# Substitutions in a minibinder against a Paraburkholderia universal stress protein

A leucine on a strand near the C-terminus of the target, a universal stress protein from Paraburkholderia, lay at the centre of the site occupied by a 76-residue minibinder. All complexes were modelled, and the binding outcomes were predicted from those models rather than measured.

Target sequence: MFNILLVPLDGSPQSARVIDLVSRVAAPGTATVHLLCVVDPSYLLPPGSESDVAPDGQNYPSAYAQTSIAQSVLTAAGAQLADRNFTVEQHLCTGNSPADVVIEQARLLAAEVIVMGHHHLSRLRRWANPSTSGEVIDRSPCAVLIETRDKG

Starting binder sequence: MKKKVRITFPAPDKDGKLKALEFPIRVRTPKESVEVYFEIDKKGRIILYFYFNNDDEPEFVLILNKKSAEELAEKQ

Folding the sequences together gives this model.
């Protein structure tokens, strides 16, 4: 059983499976689950920017909107874990390298394990291309637990 | 090369699911079987693959660096 867990979340459907995985490897009452969302300020639009006119008609959210989305992700995941009687700490951090933030938080919090989902790599192989999970696996100061199912 | 270790836990949770292995991952359960494969990569990391109920893909993978592998071994 792990007692100090770091769980990076991005709000994808895979995040729900990652939260379920926490229950398989940690005990309520003894474990602290640190939830982490990383907001990338490189998506910030300058004031008065017109870059929201994409060909597909979609606008990318500002850093303030990403912060609100990240807080909603942390709140929902925290509620699910609290319903399972886990002690939960929520962390909202900024950075343009999510892997760097995860690794630094793991050191600062003395995490025993980082629990994360895998991401589909580019069109080749998931282990052949750089990704946040791949960087975390290579550089982690502690154990890494990867949820590997493509479908729930 | 993967090395296969077969572990069967006969007592399921309320949903009929088995928990993971105990070290320090606790596995307690019934009617669900767990098969654990491991590899040691060229950096000395231990990679544990957890297969439930004879599935042909793992439900999760645990990657232990040298420090965390030593800590786990001391707890066994």
């Amino acid at each position: 059983m792990f007692n100090i867990l770091l769980v990076p979340l991005d709000g994808s459907p895979q995040s729900a499976r990652v939260i379920d995985l926490v229950s398989r490897v940690a005990a309520p009452g003894t474990a602290t689950v640190h939830l982490l969302c990383v907001v990338d300020p490189s998506y910030l639009l300058p004031p008065g920017s017109e870059s929201d006119v994409a060909p597909d008609g979609q606008n990318y959210p500002s850093a303030y909107a990403q912060t609100s989305i990240a807080q909603s992700v942390l709140t929902a995941a925290g509620a699910q874990l609290a319903d399972r009687n886990f002690t939960v700490e929520q962390h909202l951090c900024t950075g343009n390298s999510p892997a760097d933030v995860v690794i630094e938080q793991a050191r600062l919090l003395a995490a025993e394990v980082i629990v994360m989902g895998h991401h589909h790599l580019s069109r080749l192989r998931r282990w052949a291309n750089p990704s946040t999970s791949g960087e975390v696996i290579d550089r982690s100061p502690c154990a890494v637990l990867i949820e590997t199912r493509d479908k729930g | 090369m993967k090395k296969k270790v077969r572990i069967t836990f006969p007592a399921p949770d309320k949903d009929g699911k088995l928990k993971a292995l105990e070290f320090p991952i606790r596995v307690r359960t019934p009617k669900e079987s767990v098969e654990v494969y491991f590899e040691i990569d060229k950096k000395g990391r231990i990679i544990l693959y957890f297969y439930f109920n004879n599935d042909d893909e793992p439900e999760f993978v645990l990657i232990l660096n040298k420090k965390s592998a030593e800590e786990l071994a001391e707890k066994q």

In the starting model, binder strand 5 paired with the target backbone at Val144, Ile146 and Thr148, while binder Phe60 and Leu62 covered the central leucine, target Leu145. Each mutant was made from the best design so far and compared with it. All substitutions were in the binder.

## p.Lys17Tyr, p.Pro58Asn and p.Ile63Leu

Binder Lys17 in strand 2 had no stable contact, and the backbone of loop residue Pro58 hydrogen-bonded to target Thr148. In strand 5, binder Ile63 lay against target Ile137 and paired with Val144. Predicted binding was greatly reduced, and the mutant could not be placed reliably. A looser loop or altered side-chain branching may have disturbed the strand pairing.

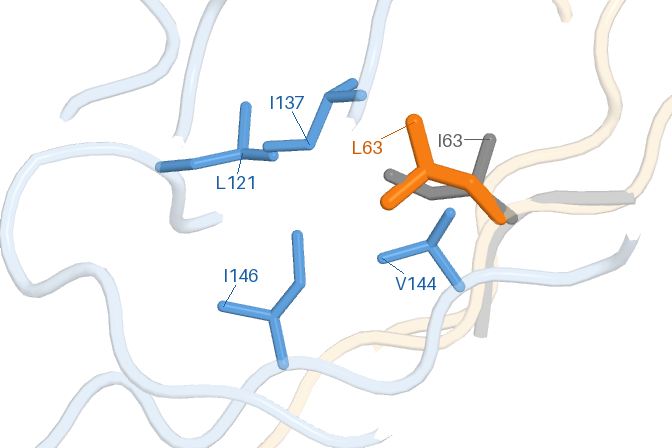
The p.Ile63Leu site, with the old side chain in gray, the new one in orange, and target Leu121, Ile137, Val144 and Ile146 in blue. In every panel, a dashed line is a polar contact in that particular model; some don't hold up in repeat predictions, and the text doesn't count them.

## p.Ile25Gly, p.Glu32Asp and p.Glu59Leu

Binder Ile25 in strand 2 touched target Phe2, while the binder's loop residue Glu32 had no lasting partner. Binder Glu59 in strand 5 formed a salt bridge with target Arg24 and backbone bonds with Thr148. Computed binding went down. The new Leu59 kept the backbone bonds and leaned on target Arg149, but Gly25 and Asp32 engaged nothing. Glycine may have cost both hydrophobic contact and strand stability.

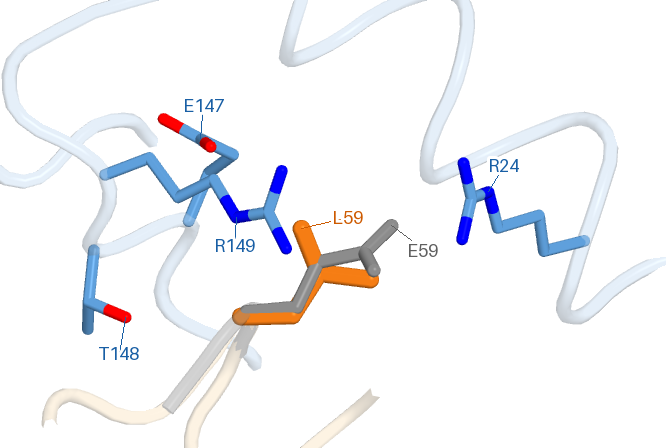
The p.Glu59Leu site with target Arg24, Glu147, Thr148 and Arg149.

## p.Leu18Trp, p.Asp55Pro and p.Glu59Gln

Binder Leu18 in strand 2 had no stable contact, whereas Asp55, in a loop, and Glu59 formed salt bridges with target Arg149 and Arg24, respectively. Predicted affinity was lower. Both bridges disappeared and the new Trp18 found no partner, although Gln59 kept its backbone bonds and binder Glu32 and Phe60 reached target Arg24. Proline's loss of charge or constraint on the loop may have contributed.

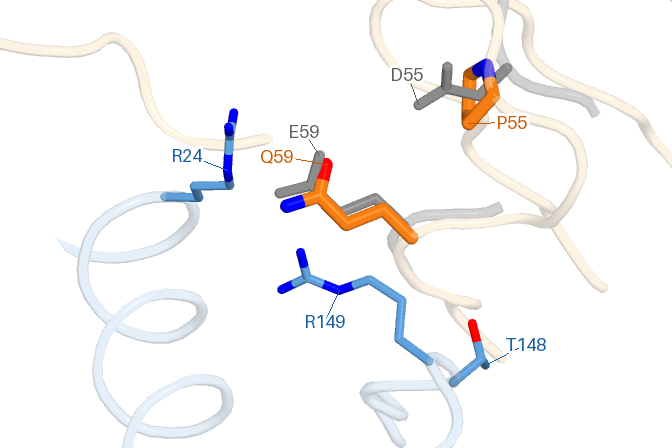
The p.Glu59Gln and p.Asp55Pro sites with target Arg24, Thr148 and Arg149.

## p.Asp55Glu, p.Phe60Val and p.Leu62Phe

Binder Asp55 paired with target Arg149. Binder Phe60 rested on target Leu21 and Leu145, and binder Leu62 shared the latter. Predicted binding was much weaker, with no dependable model of the complex. Valine was possibly too small to span the two leucines, although its effect was not isolated.

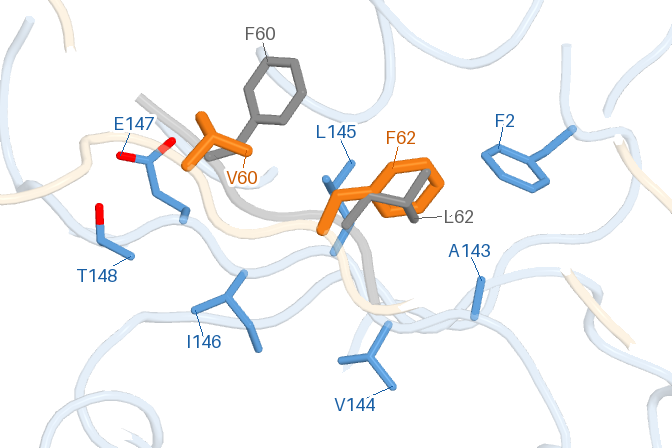
The p.Phe60Val and p.Leu62Phe sites with target Phe2 and Ala143 through Thr148.

## p.Glu57Gln, p.Pro58Leu and p.Asn65His

Among these binder loop residues, Glu57 sat near the like charge of target Asp150, while Pro58 and Asn65 hydrogen-bonded to target Thr148 and Ser140, respectively. Computed binding fell sharply. The new Leu58 and His65 kept those bonds and added packing, and Gln57 met target Arg149. The contacts did not explain the loss.

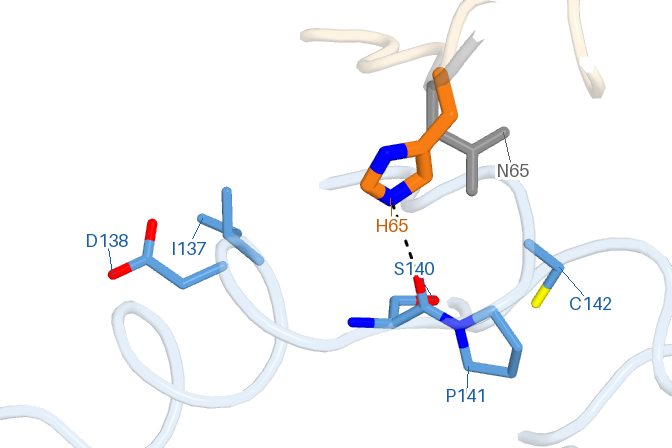
The p.Asn65His site with target Ile137, Asp138, Ser140, Pro141 and Cys142.

## p.Lys19Arg, p.Ile25Asn and p.Pro58Asp

Binder Lys19 in strand 2 had no regular partner, Ile25 touched target Phe2, and Pro58 bonded to target Thr148. The mutant had lower predicted affinity. Its Asp58 formed salt bridges with target Arg24 and Arg149, while its Arg19 and Asn25 made no lasting contact. The binder moved, and its Glu59 lost the bridge to target Arg24 and the pairing with Thr148. The new charge pairs apparently did not compensate for lost pairing and hydrophobic contact.

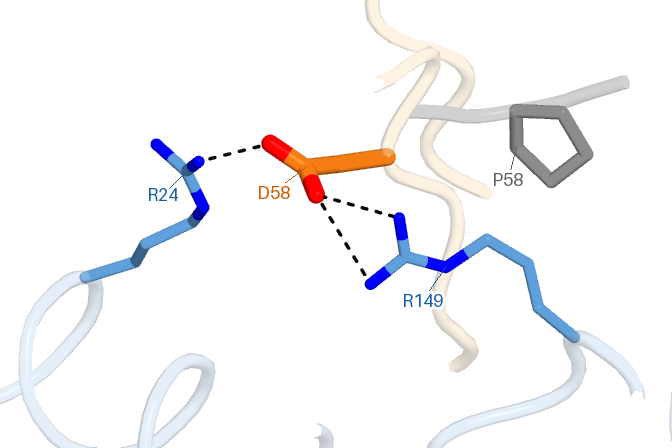
The p.Pro58Asp site with target Arg24 and Arg149, the old binder superimposed on the new pose.

## p.Lys17Trp, p.Arg26Ile and p.Leu62Trp

In binder strand 2, Lys17 was unengaged and Arg26 touched target Met1. Binder Leu62 lay on target Leu145. Predicted binding was greatly reduced, and no reliable placement emerged. Tryptophan may have been too large at position 62, but the strand 2 substitutions could also have been responsible.

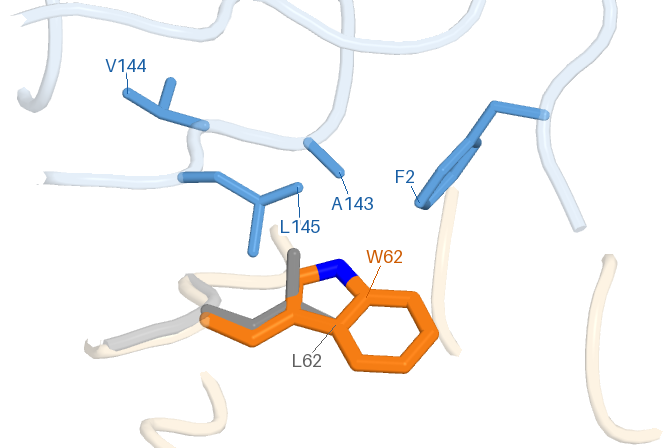
The p.Leu62Trp site with target Phe2, Ala143, Val144 and Leu145.

## p.Leu18Lys, p.Phe52Trp and p.Glu57Phe

Binder Leu18 had no stable contact, Phe52 in strand 4 grazed target Arg24, and binder Glu57 lay near target Asp150. Predicted binding was weaker. The binder shifted, leaving its Lys18 and Trp52 without partners and its Phe57 only brushing target Arg149 and Asp150. The larger ring at position 52 may have changed how the sheet sat on the target.

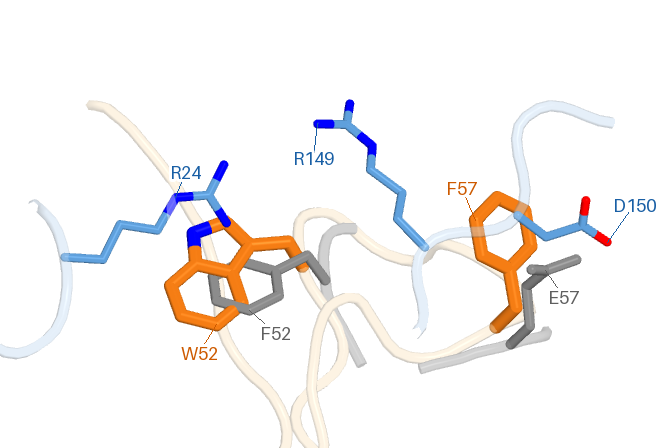
The p.Glu57Phe and p.Phe52Trp sites with target Arg24, Arg149 and Asp150.

## p.Asn65Phe

Binder Asn65, in the loop after strand 5, hydrogen-bonded to the backbone of target Ser140. With phenylalanine there, computed binding went down. The ring lay across target Ser140, Pro141 and Cys142, and binder Leu62 reached target Phe2. However, binder Arg45 lost its salt bridge to target Asp138, and binder Ser68 left target Ala143. Accommodating the ring seems to have displaced neighbouring interactions.

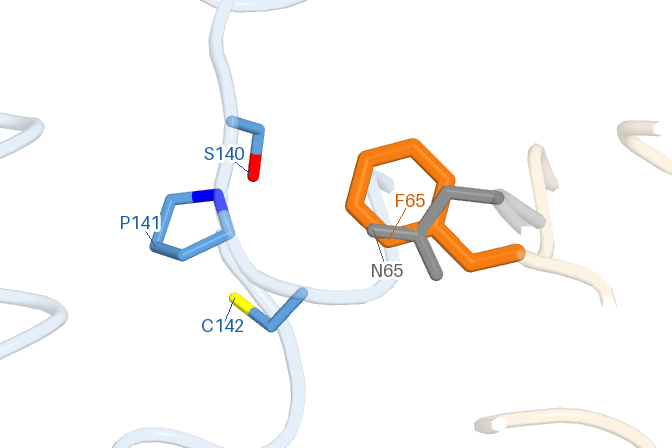
The p.Asn65Phe site with target Ser140, Pro141 and Cys142.

## p.Ser68Pro

Binder Ser68 in helix 1 sat against target Ala143. Predicted affinity was much lower after the substitution. The proline made no stable contact and the binder moved, although its Leu62 gained target Phe2. Proline lacks a backbone amide hydrogen and may have distorted the helix where it met the target.

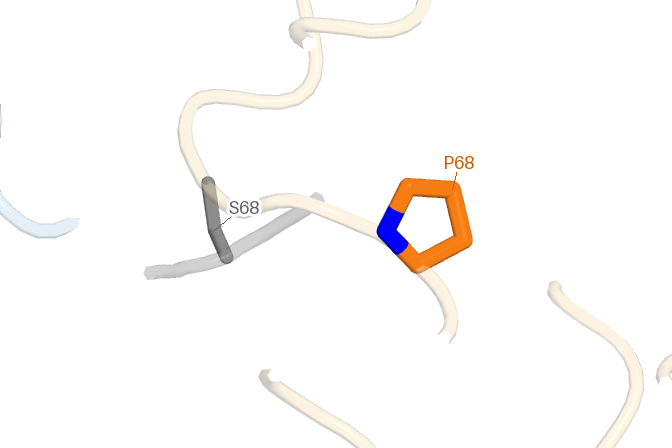
The p.Ser68Pro site, with the old binder superimposed on the new pose.

## p.Arg45Tyr, p.Ile63Gln and p.Ser68Phe

Binder Arg45 in strand 4 bonded to the backbone of target Ile137 and formed a salt bridge with Asp138. Binder Ile63 contacted target Ile137 and Val144, and binder Ser68 touched target Ala143. Computed binding dropped steeply, and the complex could not be modelled with confidence. Lost charge, a polar group in a hydrophobic contact and crowding at the helix were all plausible causes.

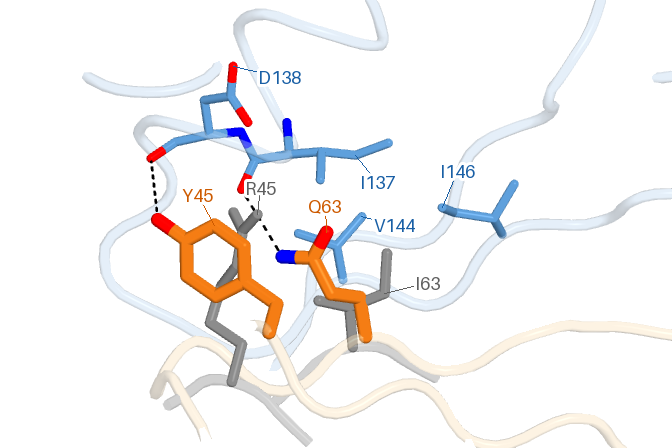
The p.Ile63Gln and p.Arg45Tyr sites with target Ile137, Asp138, Val144 and Ile146.

## p.Phe52Lys

Binder Phe52 made only marginal contact with target Arg24. Predicted binding was reduced. The lysine found no partner, the binder shifted, and its Glu59 lost backbone pairing with target Thr148. Because the tryptophan-containing mutant had also moved, phenylalanine probably helped position the binder's sheet despite its small direct contact.

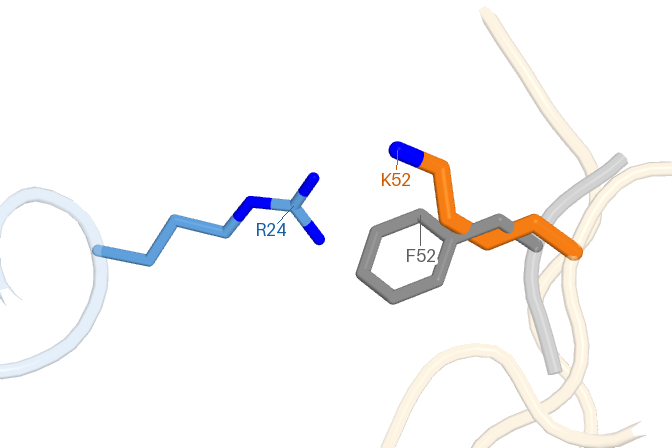
The p.Phe52Lys site with target Arg24.

## p.Phe60Gln

Binder Phe60 spanned target Leu21, in a helix, and Leu145. The mutant showed weaker predicted binding. Glutamine retained only target Leu21, and as the binder moved, its Glu59, Val61 and Asn65 lost contacts with target Arg24, Thr148 and Ser140, respectively. Together with the earlier valine mutant, this suggested that the leucine pair suited a large hydrophobic side chain.

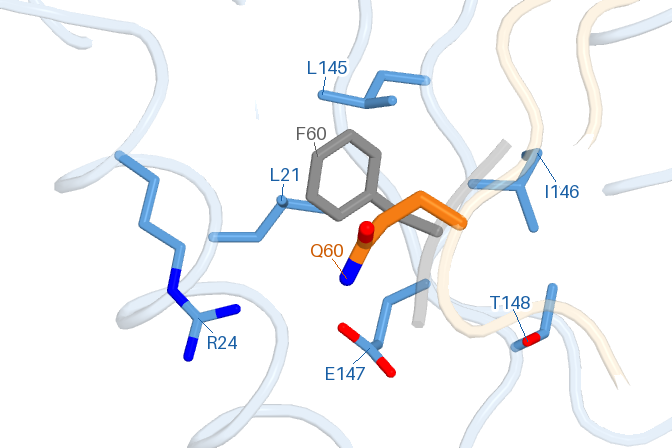
The p.Phe60Gln site with target Leu21, Arg24 and Leu145 through Thr148.

## p.Pro24Val

Binder Pro24 lay in strand 2 without a persistent target contact. Predicted affinity was higher with valine, and this mutant became the best design so far. The valine itself remained unengaged, but binder Arg28 now met target Arg24 and bonded to the backbone of Ala26. Binder Glu59 gained a salt bridge to target Arg149, while binder Asn65 lost its bond to target Ser140. Valine suits strands better than proline, so it probably acted through the shape of strand 2.

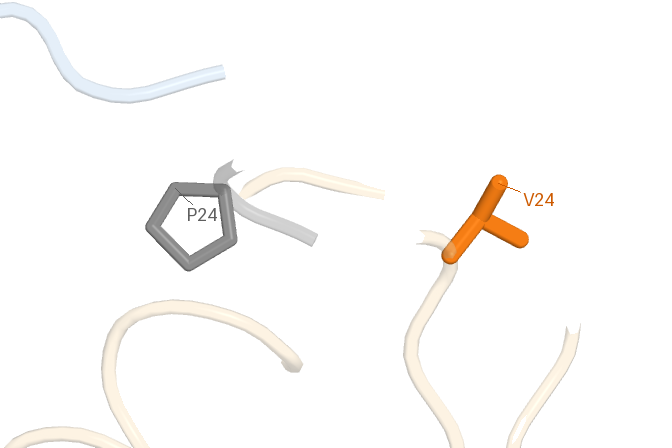
The p.Pro24Val site, with the old binder superimposed on the new pose.

## p.Val61Ile

Binder Val61 in strand 5 paired with the backbone of target Ile146 and touched Thr148. Predicted binding was essentially unchanged, and the substitution was not kept. Isoleucine made the same contacts, consistent with either β-branched side chain serving here.

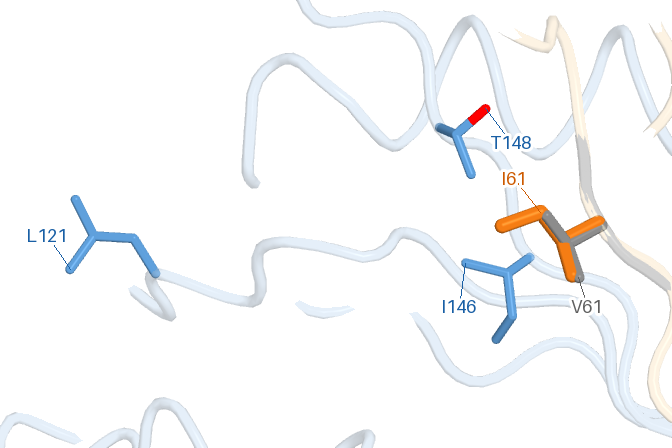
The p.Val61Ile site with target Leu121, Ile146 and Thr148.

## p.Arg26Lys

Binder Arg26 rested against target Met1. Computed binding stayed about level, so arginine was retained. Lysine only skimmed target Met1, Arg24 and Val25, suggesting that close packing on the methionine contributed little.

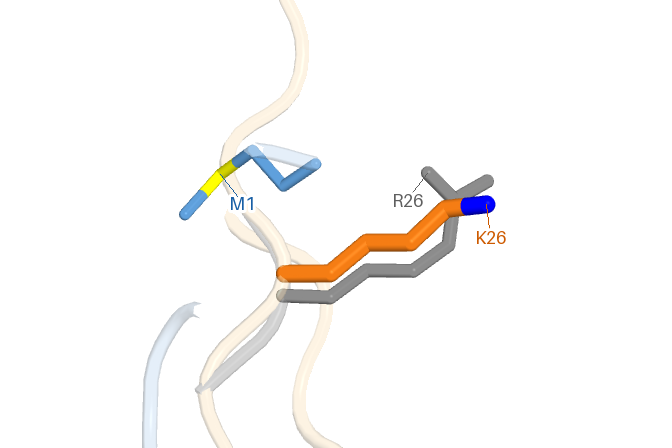
The p.Arg26Lys site with target Met1.

## p.Asp56Glu, p.Glu57Leu and p.Glu59Arg

In the binder loop before strand 5, Asp56 had no stable partner and Glu57 lay near target Asp150. Binder Glu59 bridged target Arg24 and Arg149 and paired with Thr148. Predicted binding was improved, and all three substitutions joined p.Pro24Val in the best design so far.

The new Glu56 grazed target Arg123, and the new Leu57 settled against target Ser122. Binder Arg59 kept the backbone bonds and the packing on target Arg149, despite now lying near two like charges. Binder Phe23 gained target Phe2 and Val25, and binder Arg26 took over backbone pairing with target Arg24 from binder Arg28, which also lost its bonds to target Ser23 and Ala26. Relief of repulsion at position 57 and the added packing may have outweighed the lost salt bridges, but no single substitution could be credited.

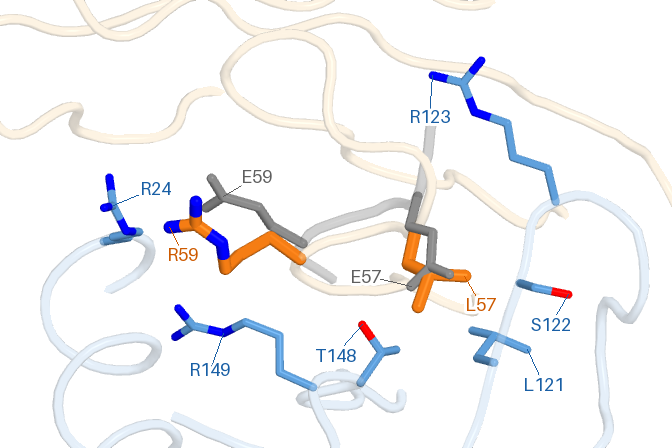
The p.Glu59Arg and p.Glu57Leu sites with target Arg24, Leu121, Ser122, Arg123, Thr148 and Arg149.

## p.Glu32Asp, p.Arg45Ala and p.Tyr49Phe

Binder Glu32 now formed a salt bridge with target Arg24, and binder Arg45 held target Ile137 and Asp138. Binder Tyr49 in strand 4 was unengaged. Predicted affinity was far lower. None of the new residues made a lasting contact, and binder Phe23 and Arg26 lost their recent gains, although binder Arg28 paired with target Arg24 again. Removing two salt bridges probably contributed, but their effects could not be separated.

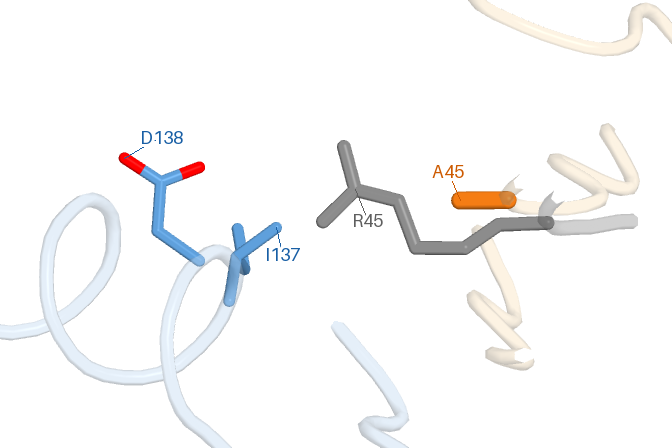
The p.Arg45Ala site with target Ile137 and Asp138.

## p.Ile25Leu, p.Leu62Phe and p.Asn65Gln

Binder Ile25 lightly touched target Arg24 and Val25, binder Leu62 covered target Phe2 and Leu145, and binder Asn65 again bonded to target Ser140. Predicted binding was about the same, and the mutant was not carried forward. Its Leu25 stayed marginal, its Phe62 added target Ala143, and its Gln65 bonded to the backbone of target Ile137. These gains may have been offset by contacts lost at binder Arg45, Ser68 and Lys75.

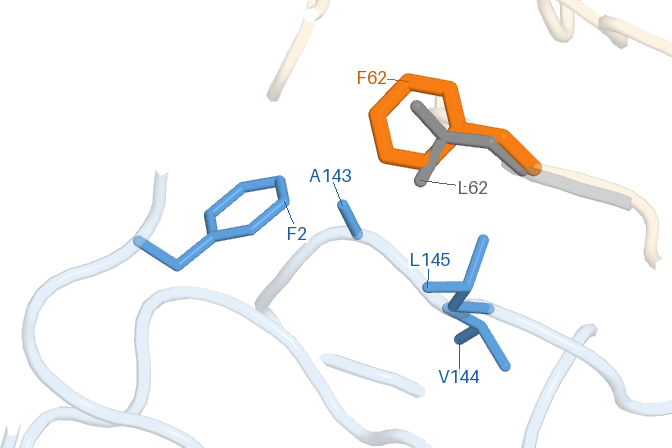
The p.Leu62Phe site with target Phe2, Ala143, Val144 and Leu145.

## Final design: p.Pro24Val, p.Asp56Glu, p.Glu57Leu and p.Glu59Arg

The best design overall carried these four substitutions. Its predicted binding was much stronger than that of the starting design, and its interface was modelled with confidence.

Final binder sequence: MKKKVRITFPAPDKDGKLKALEFVIRVRTPKESVEVYFEIDKKGRIILYFYFNNDELPRFVLILNKKSAEELAEKQ

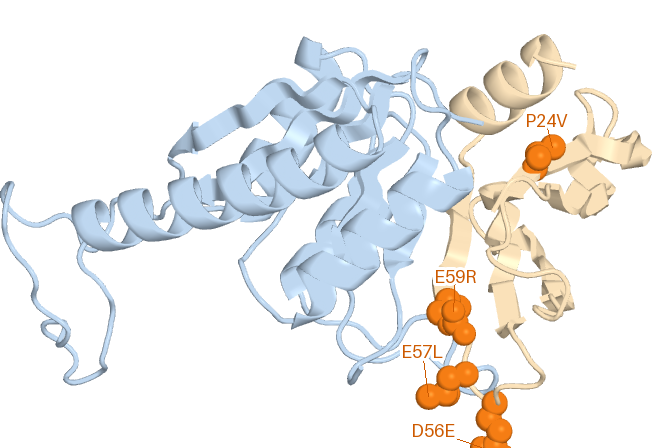
The final complex, with the target in pale blue, the binder in pale orange and the side chains that differ from the start as orange spheres.

## What the predictions favored

The predictions favored a binder strand, residues 59 to 63, paired with target Val144, Ile146 and Thr148 and supported by hydrophobic side chains. Binder position 60 preferred phenylalanine over target Leu21 and Leu145, and position 61 accepted valine or isoleucine. Position 62 took leucine or, in one combination, phenylalanine. Isoleucine at 63 covered target Trp127 and Ile137, although it was only ever replaced alongside other residues.

Around this core, the favored binder had valine rather than proline at 24, phenylalanine at 52, an amide at 65 and serine at 68. It kept salt bridges from its Arg45 to target Asp138 and from its Glu32 to target Arg24. Binder Glu56, Leu57 and Arg59 were favored as a set, so an acid at 59 was not required despite the nearby target arginines.

The predictions argued against proline at binder position 68, lysine at 52, glutamine at 60 and an aromatic ring at 65. Less certainly, because the evidence came from combined substitutions, they disfavored replacing binder Pro58, placing glycine or asparagine at 25, and enlarging position 62 to tryptophan.